# Fitting a minibinder to a DUF4364 surface

This site on a DUF4364 domain-containing protein from Eubacteriales poses a problem of mixed chemistry. Aromatic rings lie near small polar side chains and charges of both signs, so a binder has to cover nonpolar surface while finding partners for the polar groups it takes out of water.

Target sequence: MSASKSRGLRQGEEEAHMKDVHTLYKLIILSMLDRVEFELTNSQITAFILEEQYTDYFTVQETLADMIESGLLEAKTIRNSTRYAMTESGKETLAYFGDDISDGIKEDIEKYFRKNKLQMRNDNAVIADYYRTNGNEFTARLQVKEKEAVLVEVALTVPLEQQAIVLCDNWKKKSQQIYGYLMKELM

Starting minibinder, 93 residues: SVSEEFWREAERIFRRYGIHLLDPETGDFTYPPDSGGESVDLPEDTIQGLIAYFASLLRRYENASEAEKERLVVQLAQFIEKAERYLRSKVRR

Backbone model:
């Protein structure tokens, strides 16, 4: 460490205070992902931040994009939903800087998840996607997952895109009933 | 009304990108594949989130005091400008 680096560190500390708004949002998002044992959707992250009125929609989207670009998060898009998980770099960043989040914000996060965690987990466990197959056909891939386990997967091929969409929408409503019937009939 | 003016302006902008706003109170919309607009590279839940935010600003405006309404008009105008820039930046190509 040279003397020139110590000059940069002092100025960096002052700059961090002035530019911490985006850094704070990054730490909040990392803390949210650390609080749960599943991926969060764009809508789930955004809904919390907007409900607390920390910032606006566009700043949340910029922050998420910056976090992807800098390697703190990775994203997977399934049908009409993007899901986020921390990378190892994101976990290290949270471990190193997480105490910079005020106790008030930490309590906001905890209260939100105490109220909403089960519903979010249930929503995210039900996965419905479709893709074009064989040129003019569509396959709906319908799943219920728990963490790393697939509890049930059904693939249905239909001739019309609208039919695949209907299958996906109904899966979101009926997946538990269908899973139960399969277990009953096949056990 | 001010809310109707903002709704019409948002409707005009979103239609350019194939997103058809239906109901300001619910945030309902359609995004058909062949709407004649420019296609955006955004998941539908992200589009839903953007529209839900707009709907929430309109509701806050409707329920706000006169002093708060002045601030919310600025936020609504900023939404229009930022939403147009955001959608333009996401055009598929």
């Amino acid at each position: 460490m040279s003397a020139s680096k110590s000059r940069g560190l002092r100025q960096g500390e002052e700059e961090a205070h002035m530019k911490d708004v985006h850094t704070l949002y990054k730490l909040i998002i990392l803390s949210m992902l650390d609080r749960v044992e599943f991926e969060l959707t764009n809508s789930q992250i955004t809904a919390f931040i907007l409900e607390e009125q920390y910032t606006d929609y566009f700043t949340v989207q910029e922050t998420l994009a910056d976090m992807i670009e800098s390697g703190l998060l990775e994203a997977k898009t399934i049908r009409n939903s993007t899901r986020y998980a921390m990378t190892e770099s994101g976990k290290e960043t949270l471990a190193y800087f997480g105490d910079d989040i005020s106790d008030g914000i930490k309590e906001d996060i905890e209260k939100y998840f105490r109220k909403n965690k089960l519903q979010m987990r249930n929503d995210n466990a039900v996965i419905a996607d479709y893709y074009r197959t064989n040129g003019n056909e569509f396959t709906a891939r319908l799943q219920v997952k728990e963490k790393e386990a697939v509890l049930v997967e059904v693939a249905l091929t239909v001739p019309l895109e609208q039919q695949a969409i209907v299958l996906c929408d109904n899966w979101k409503k009926k997946s538990q009933q269908i899973y139960g019937y399969l277990m009953k009939e096949l056990m | 009304s001010v809310s109707e003016e903002f709704w019409r302006e948002a409707e005009r902008i979103f239609r350019r990108y194939g997103i058809h706003l239906l109901d300001p109170e619910t945030g309902d919309f359609t995004y058909p594949p062949d709407s004649g607009g420019e296609s955006v590279d955004l998941p539908e839940d992200t589009i839903q989130g953007l529209i839900a935010y707009f709907a929430s600003l309109l509701r806050r405006y409707e329920n706000a005091s006169e002093a708060e309404k002045e601030r919310l008009v600025v936020q609504l105008a900023q939404f229009i400008e930022k939403a147009e820039r955001y959608l333009r930046s996401k055009v598929r190509r």

All structures here are computer models, and every effect on binding is predicted from them rather than measured.

At the start, binder P43 and D45 lie against target N80, where a loop enters binder helix 2. Further along that helix, T46, L50 and Y53 meet target Y57, while F79, K82, A83 and Y86 of helix 3 gather around target F58. Each variant is compared with the parent sequence, the best design up to that point.

## Helix 2 and the aromatic patch

The first variant is E44D/Y53K. Binder E44 only grazes target N80, whereas Y53 rests on target L50, D56 and Y57. Predicted affinity is much lower. The variant has no reliable placement on the target. Trading a packed ring for a charge is a plausible cause, but the mutations are not separated here.

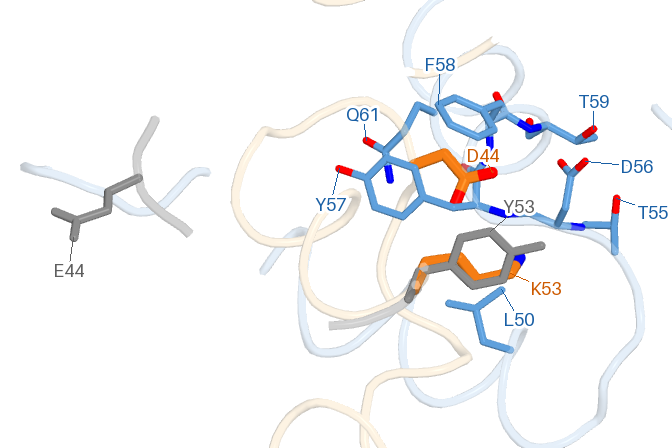
E44D/Y53K overlaid on the parent pose near target L50, D56 and Y57, with old side chains gray, new ones orange and target residues blue. Dashes in these pictures mark polar contacts in a single prediction; only those that persist from model to model count as bonds in the text.

D45P replaces an aspartate that touches target N80 and S81 and shares a backbone-to-backbone hydrogen bond with N80. The mutation is predicted to impair binding severely, and no convincing complex emerges. Proline lacks both the carboxylate and the backbone NH, and either loss could matter.

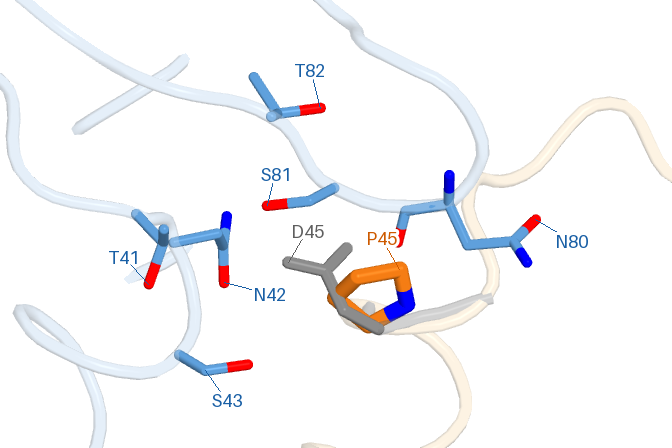
D45P superimposed on the parent pose beside target N42, S43, N80 and S81.

In R60I/F79Y, the original arginine just brushes target Q53 and the phenylalanine lies against target F58. This is expected to be a far weaker binder. I60 finds no lasting partner, and Y79 touches target D56 as well as F58, while binder Y53 loses its contact with D56. The added hydroxyl may crowd this area, though R60I could also contribute.

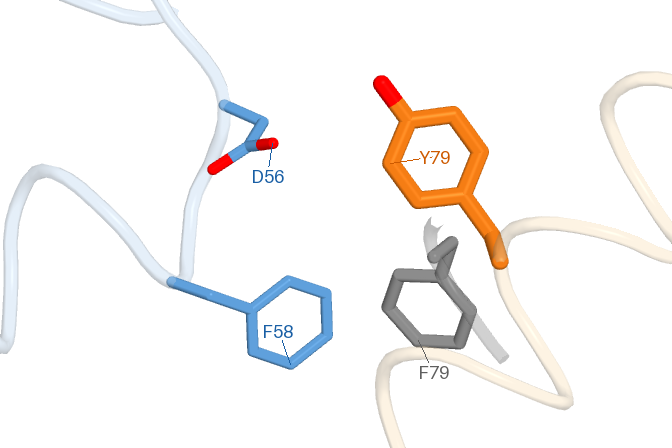
F79Y with target D56 and F58.

Y53F/F79L changes the ring that covers target L50, D56 and Y57, along with the ring that meets target F58. Predicted affinity is lower. Both new residues keep the same partners, so the contacts do not explain the loss.

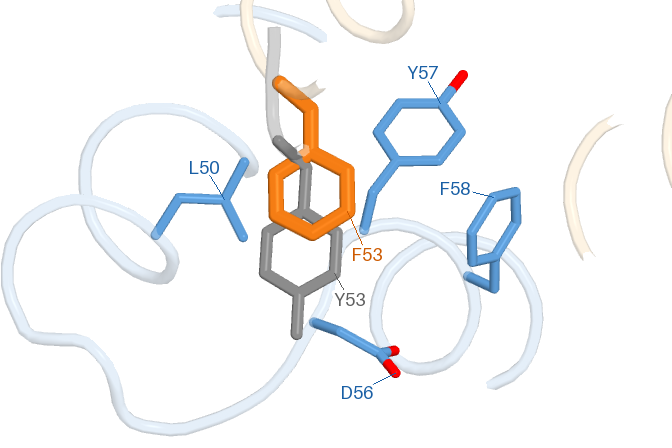
Y53F among target L50, D56, Y57 and F58.

## The charged edge and the middle of helix 2

E44D/Q48E alters positions with little involvement: E44 skims target N80, and Q48 has no persistent contact. The pair is predicted to improve binding and enters the parent sequence. D44 forms salt bridges with target R79 and K172, bonds backbone to backbone with R79 and rests on N80, although it sits near the like charge of target D169. E48 also pairs with K172, and binder D45 gains a hydrogen bond to the backbone of target S43. Better charge matching probably helps, but neither mutation can take the credit alone.

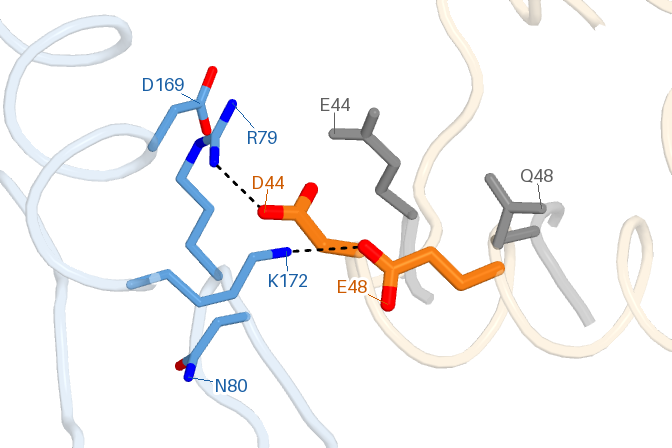
E44D/Q48E with target R79, N80, D169 and K172.

Y53N puts a small amide in place of the ring lying on target L50, D56 and Y57. Predicted affinity falls sharply, and the binder's position becomes uncertain. This parent seems to depend on the broad surface of tyrosine to stay seated.

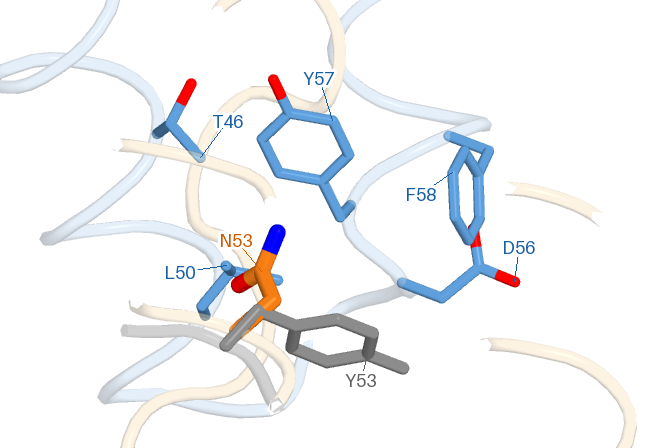
Y53N overlaid on the parent pose near target L50, D56 and Y57.

Next comes L50V/F79Y. Binder L50 sits against target Y57 and F58, and F79 also meets F58. A much weaker binder is expected, with no dependable bound arrangement. Valine has less reach than leucine and suits a helix less well, but its effect cannot be separated from that of F79Y.

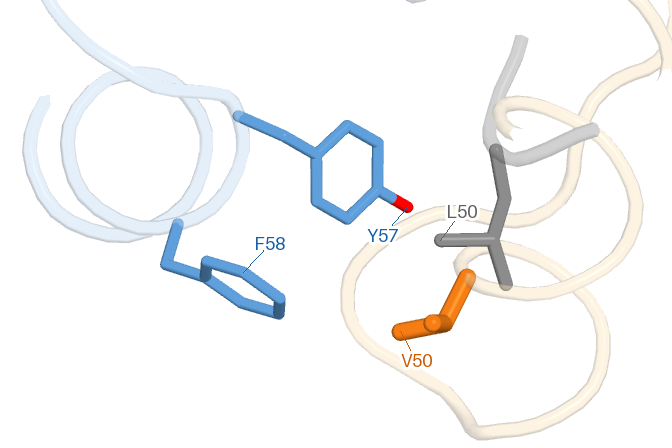
L50V beside target Y57 and F58.

E48A/L50M replaces the glutamate paired with target K172 and the leucine on target Y57 and F58. Together they are predicted to impair binding greatly. M50 keeps both aromatic partners and adds a backbone hydrogen bond to Y57, but A48 makes no stable contact, and binder D44 loses its salt bridges to R79 and K172. Disruption of the charged cluster is a possible explanation, as is a poorer fit of flexible methionine.

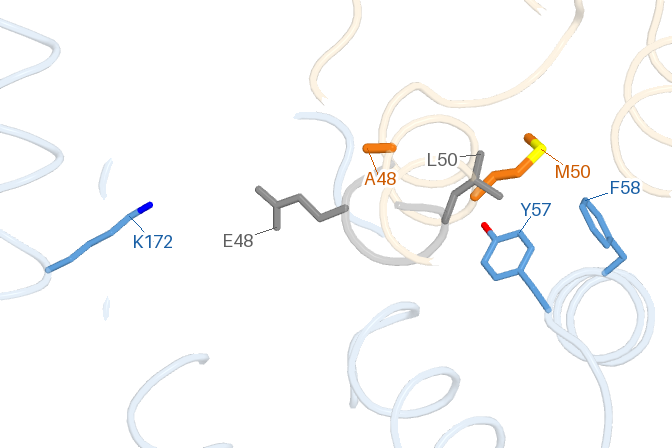
E48A/L50M with target Y57, F58 and K172.

## The polar patch and neighboring rings

T46W enlarges a residue whose contact is a backbone hydrogen bond to target Y57. Predicted affinity is higher, and the mutation joins E44D/Q48E in the parent sequence. W46 retains that bond, presses against target N42, Q61 and T82, and hydrogen bonds to T82. Binder D45 also gains a bond to the T82 backbone. The indole, a broad ring system with a polar NH, likely fills space that threonine cannot reach while suiting its polar surroundings.

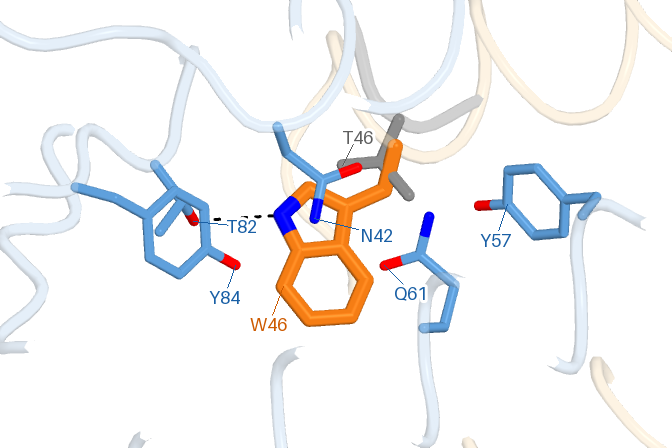
T46W among target N42, Y57, Q61, T82 and Y84.

D45L removes an aspartate that now hydrogen bonds to the backbones of target N42, S43 and T82, besides its contacts with N80 and S81. The variant is expected to bind far more weakly. It adopts a different pose, in which L45 has no regular partner. Leucine is similar in size, which suggests that the polar bonds matter more than simply occupying the space.

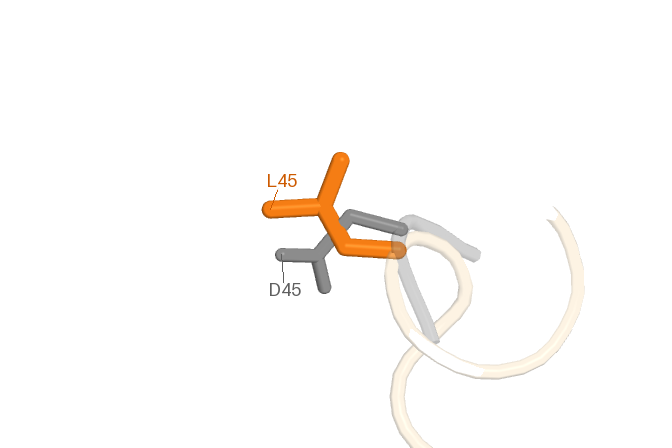
D45L, with the parent binder overlaid on the variant's pose and no target residue near enough to draw.

L50F brings a ring to the place where leucine meets target Y57 and F58. Predicted affinity drops steeply. The binder shifts, and F50 touches only Y57. Binder W46 and A83 gain contacts with the target's rings, but W46 leaves target N42, P43 leaves S81, and D45 loses its bond to T82. The extra bulk appears to push the start of helix 2 out of position.

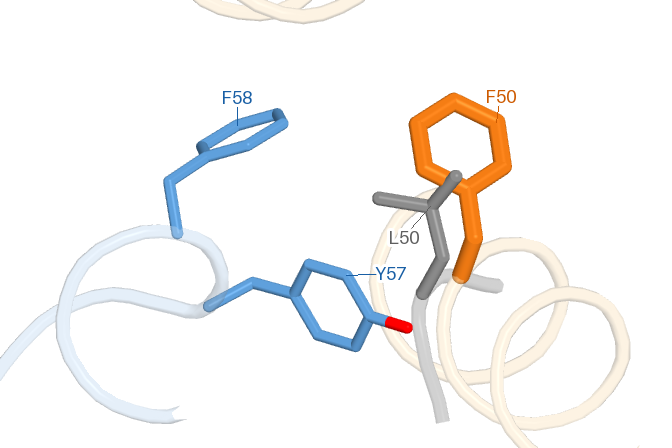
L50F next to target Y57 and F58.

Y53N returns, again removing the ring from target L50, D56 and Y57, now with W46 present. Predicted affinity is essentially unchanged, and the parent sequence keeps Y53. N53 still touches target L50 and Y57 and hydrogen bonds to the Y57 backbone. The parents used for Y53N differ only by T46W, so the tryptophan probably supplies enough anchoring to make this ring dispensable.

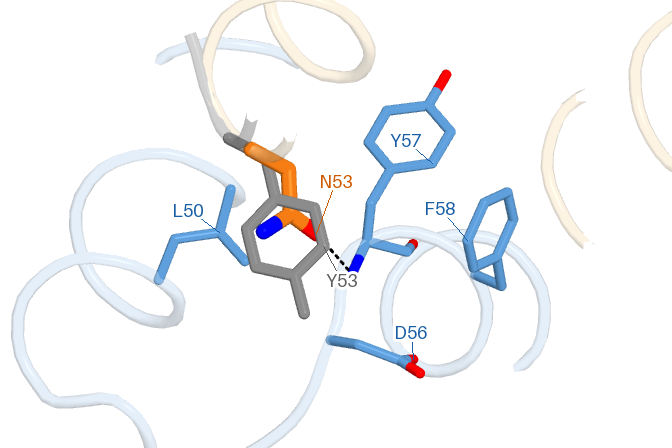
Y53N with target L50, D56, Y57 and F58.

## The entry to helix 2 and the face of helix 3

D45T substitutes a hydroxyl-bearing residue for the aspartate bonded to the backbones of target N42, S43 and T82. It is predicted to impair binding heavily, and the model settles on no trustworthy pose. Polarity alone seems insufficient, since threonine lacks the reach and charge of a carboxylate.

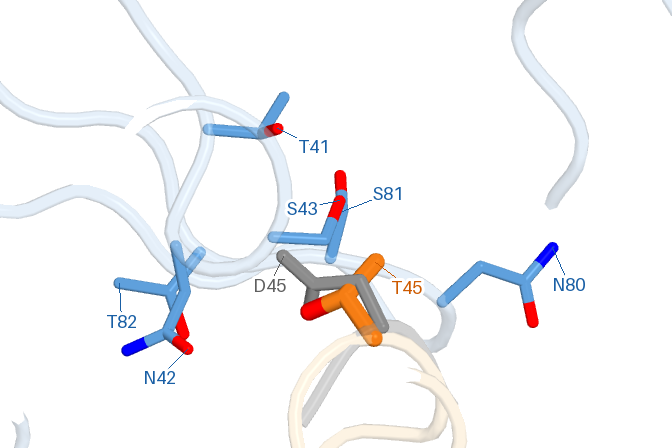
D45T placed on the parent pose near target N42, S43 and T82.

P43K changes the loop proline that leans on target T77 and S81. The expected result is a much weaker binder. K43 retains only T77, while binder D45 loses its bonds to target N42 and S43, and W46 parts from target Q61. Proline's rigidity may hold the following residues in register.

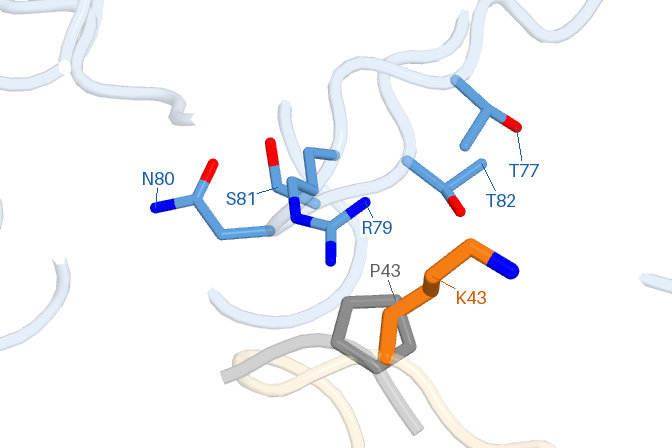
P43K beside target T77, R79, N80 and S81.

W46D exchanges the indole spanning target N42, Q61 and T82 for a short acid. Predicted affinity is lower. D46 touches N42 and hydrogen bonds to T82, but its links to Q61 and Y57 are gone, as are the bonds from binder D45 to target N42 and S43. Polar contacts apparently do not make up for the large ring.

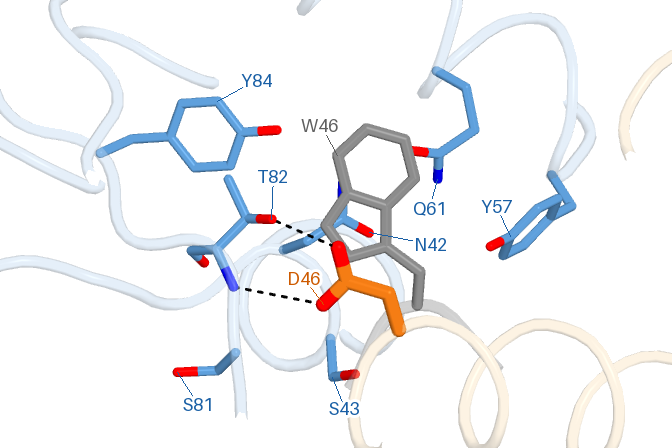
W46D among target N42, S43, Y57, Q61 and T82.

D44P replaces the aspartate that bridges to target R79 and K172, touches N80 and lies near D169. Predicted binding stays about level, and D44 is retained. P44 rests on N80 and D169. Elsewhere, binder D28 pairs with target K173, Y31 meets D169, and L42 makes a backbone hydrogen bond to R79. These contacts, relief of charge repulsion and proline's ease at a helix start may offset the lost salt bridges.

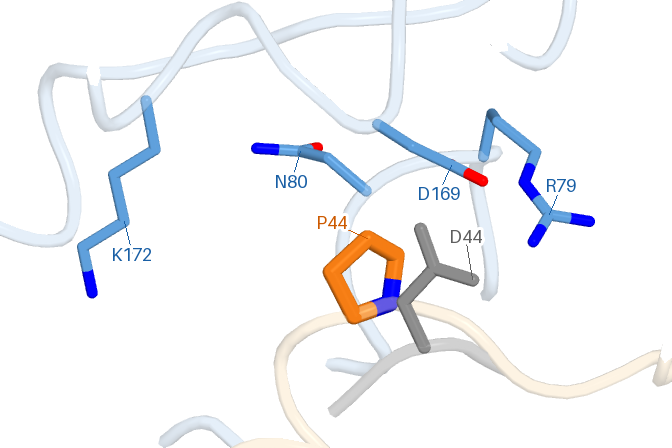
D44P with target R79, N80, D169 and K172.

Y53N/F79W shrinks the residue on target L50, D56 and Y57 and enlarges the one on target F58. The combination is predicted to impair binding. N53 keeps target L50 and Y57, and W79 stays on F58. Helix 3 gains some packing, but binder R60 loses a hydrogen bond to target Q53. Because Y53N alone is neutral in this parent, F79W is the likely cost, at least alongside N53.

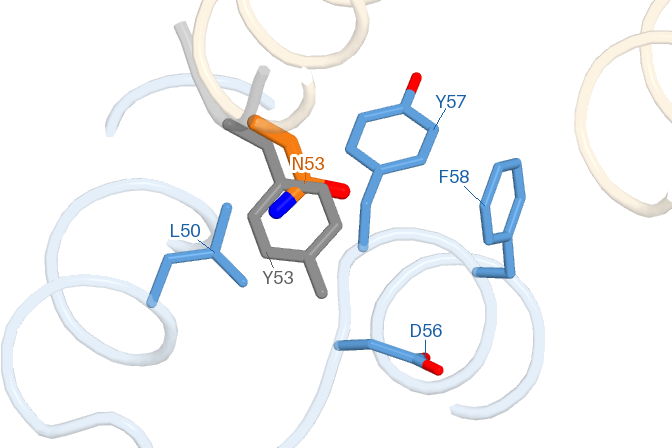
Y53N from Y53N/F79W, near target L50, D56, Y57 and F58.

D45K reverses the charge facing the backbones of target N42, S43 and T82. Predicted affinity is far lower, with no well-defined complex. Lysine's ammonium group cannot accept hydrogen bonds from backbone NH groups, which is probably the job aspartate does here.

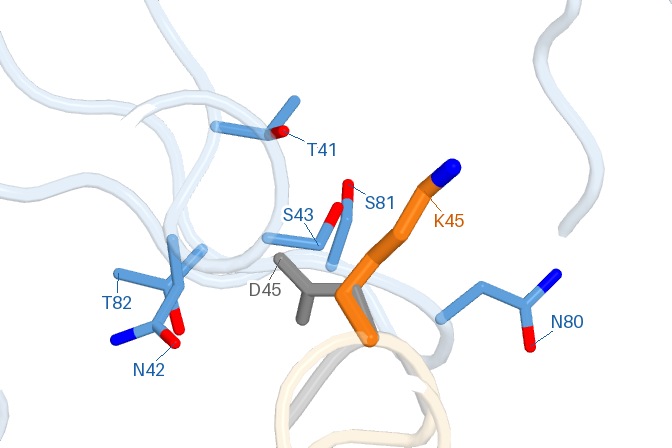
D45K superimposed on the parent pose beside target N42, S43 and T82.

## What the target favors

The best design carries E44D/T46W/Q48E. Its interface is modelled with confidence, and its predicted affinity is far higher than that of the starting binder.

Final sequence: SVSEEFWREAERIFRRYGIHLLDPETGDFTYPPDSGGESVDLPDDWIEGLIAYFASLLRRYENASEAEKERLVVQLAQFIEKAERYLRSKVRR

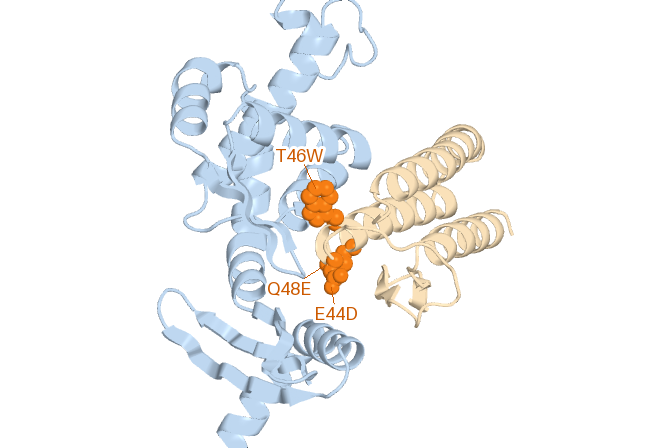
The final complex, with the target pale blue, the binder pale orange and the side chains of E44D/T46W/Q48E as orange spheres.

The predictions favor a precise anchor at the start of binder helix 2: proline at 43, aspartate at 45 to bond with the target backbone, and tryptophan at 46 to span target N42, Q61 and T82. Position 45 looks especially strict, since proline, leucine, threonine and lysine all carry large predicted penalties. Lysine at 43 and aspartate at 46 are also disfavored.

Against target Y57 and F58, the models prefer leucine at binder position 50 and phenylalanine at 79. Phenylalanine at 50 is best avoided, and every other replacement at these positions also fares worse, though only tested in pairs. Binder Y53 can give way to asparagine once W46 is present. Binder K82, paired with target D56, and Y86, on the target's rings, complete this face but remain untested.

Near target R79 and K172, acids at binder positions 44 and 48 are favored as a pair, yet proline later serves about as well at 44, and E48 is not among the final design's steady contacts. The predictions thus leave some freedom at the charged edge, while favoring a close fit on the aromatic patch and a well-placed carboxylate against the target backbone.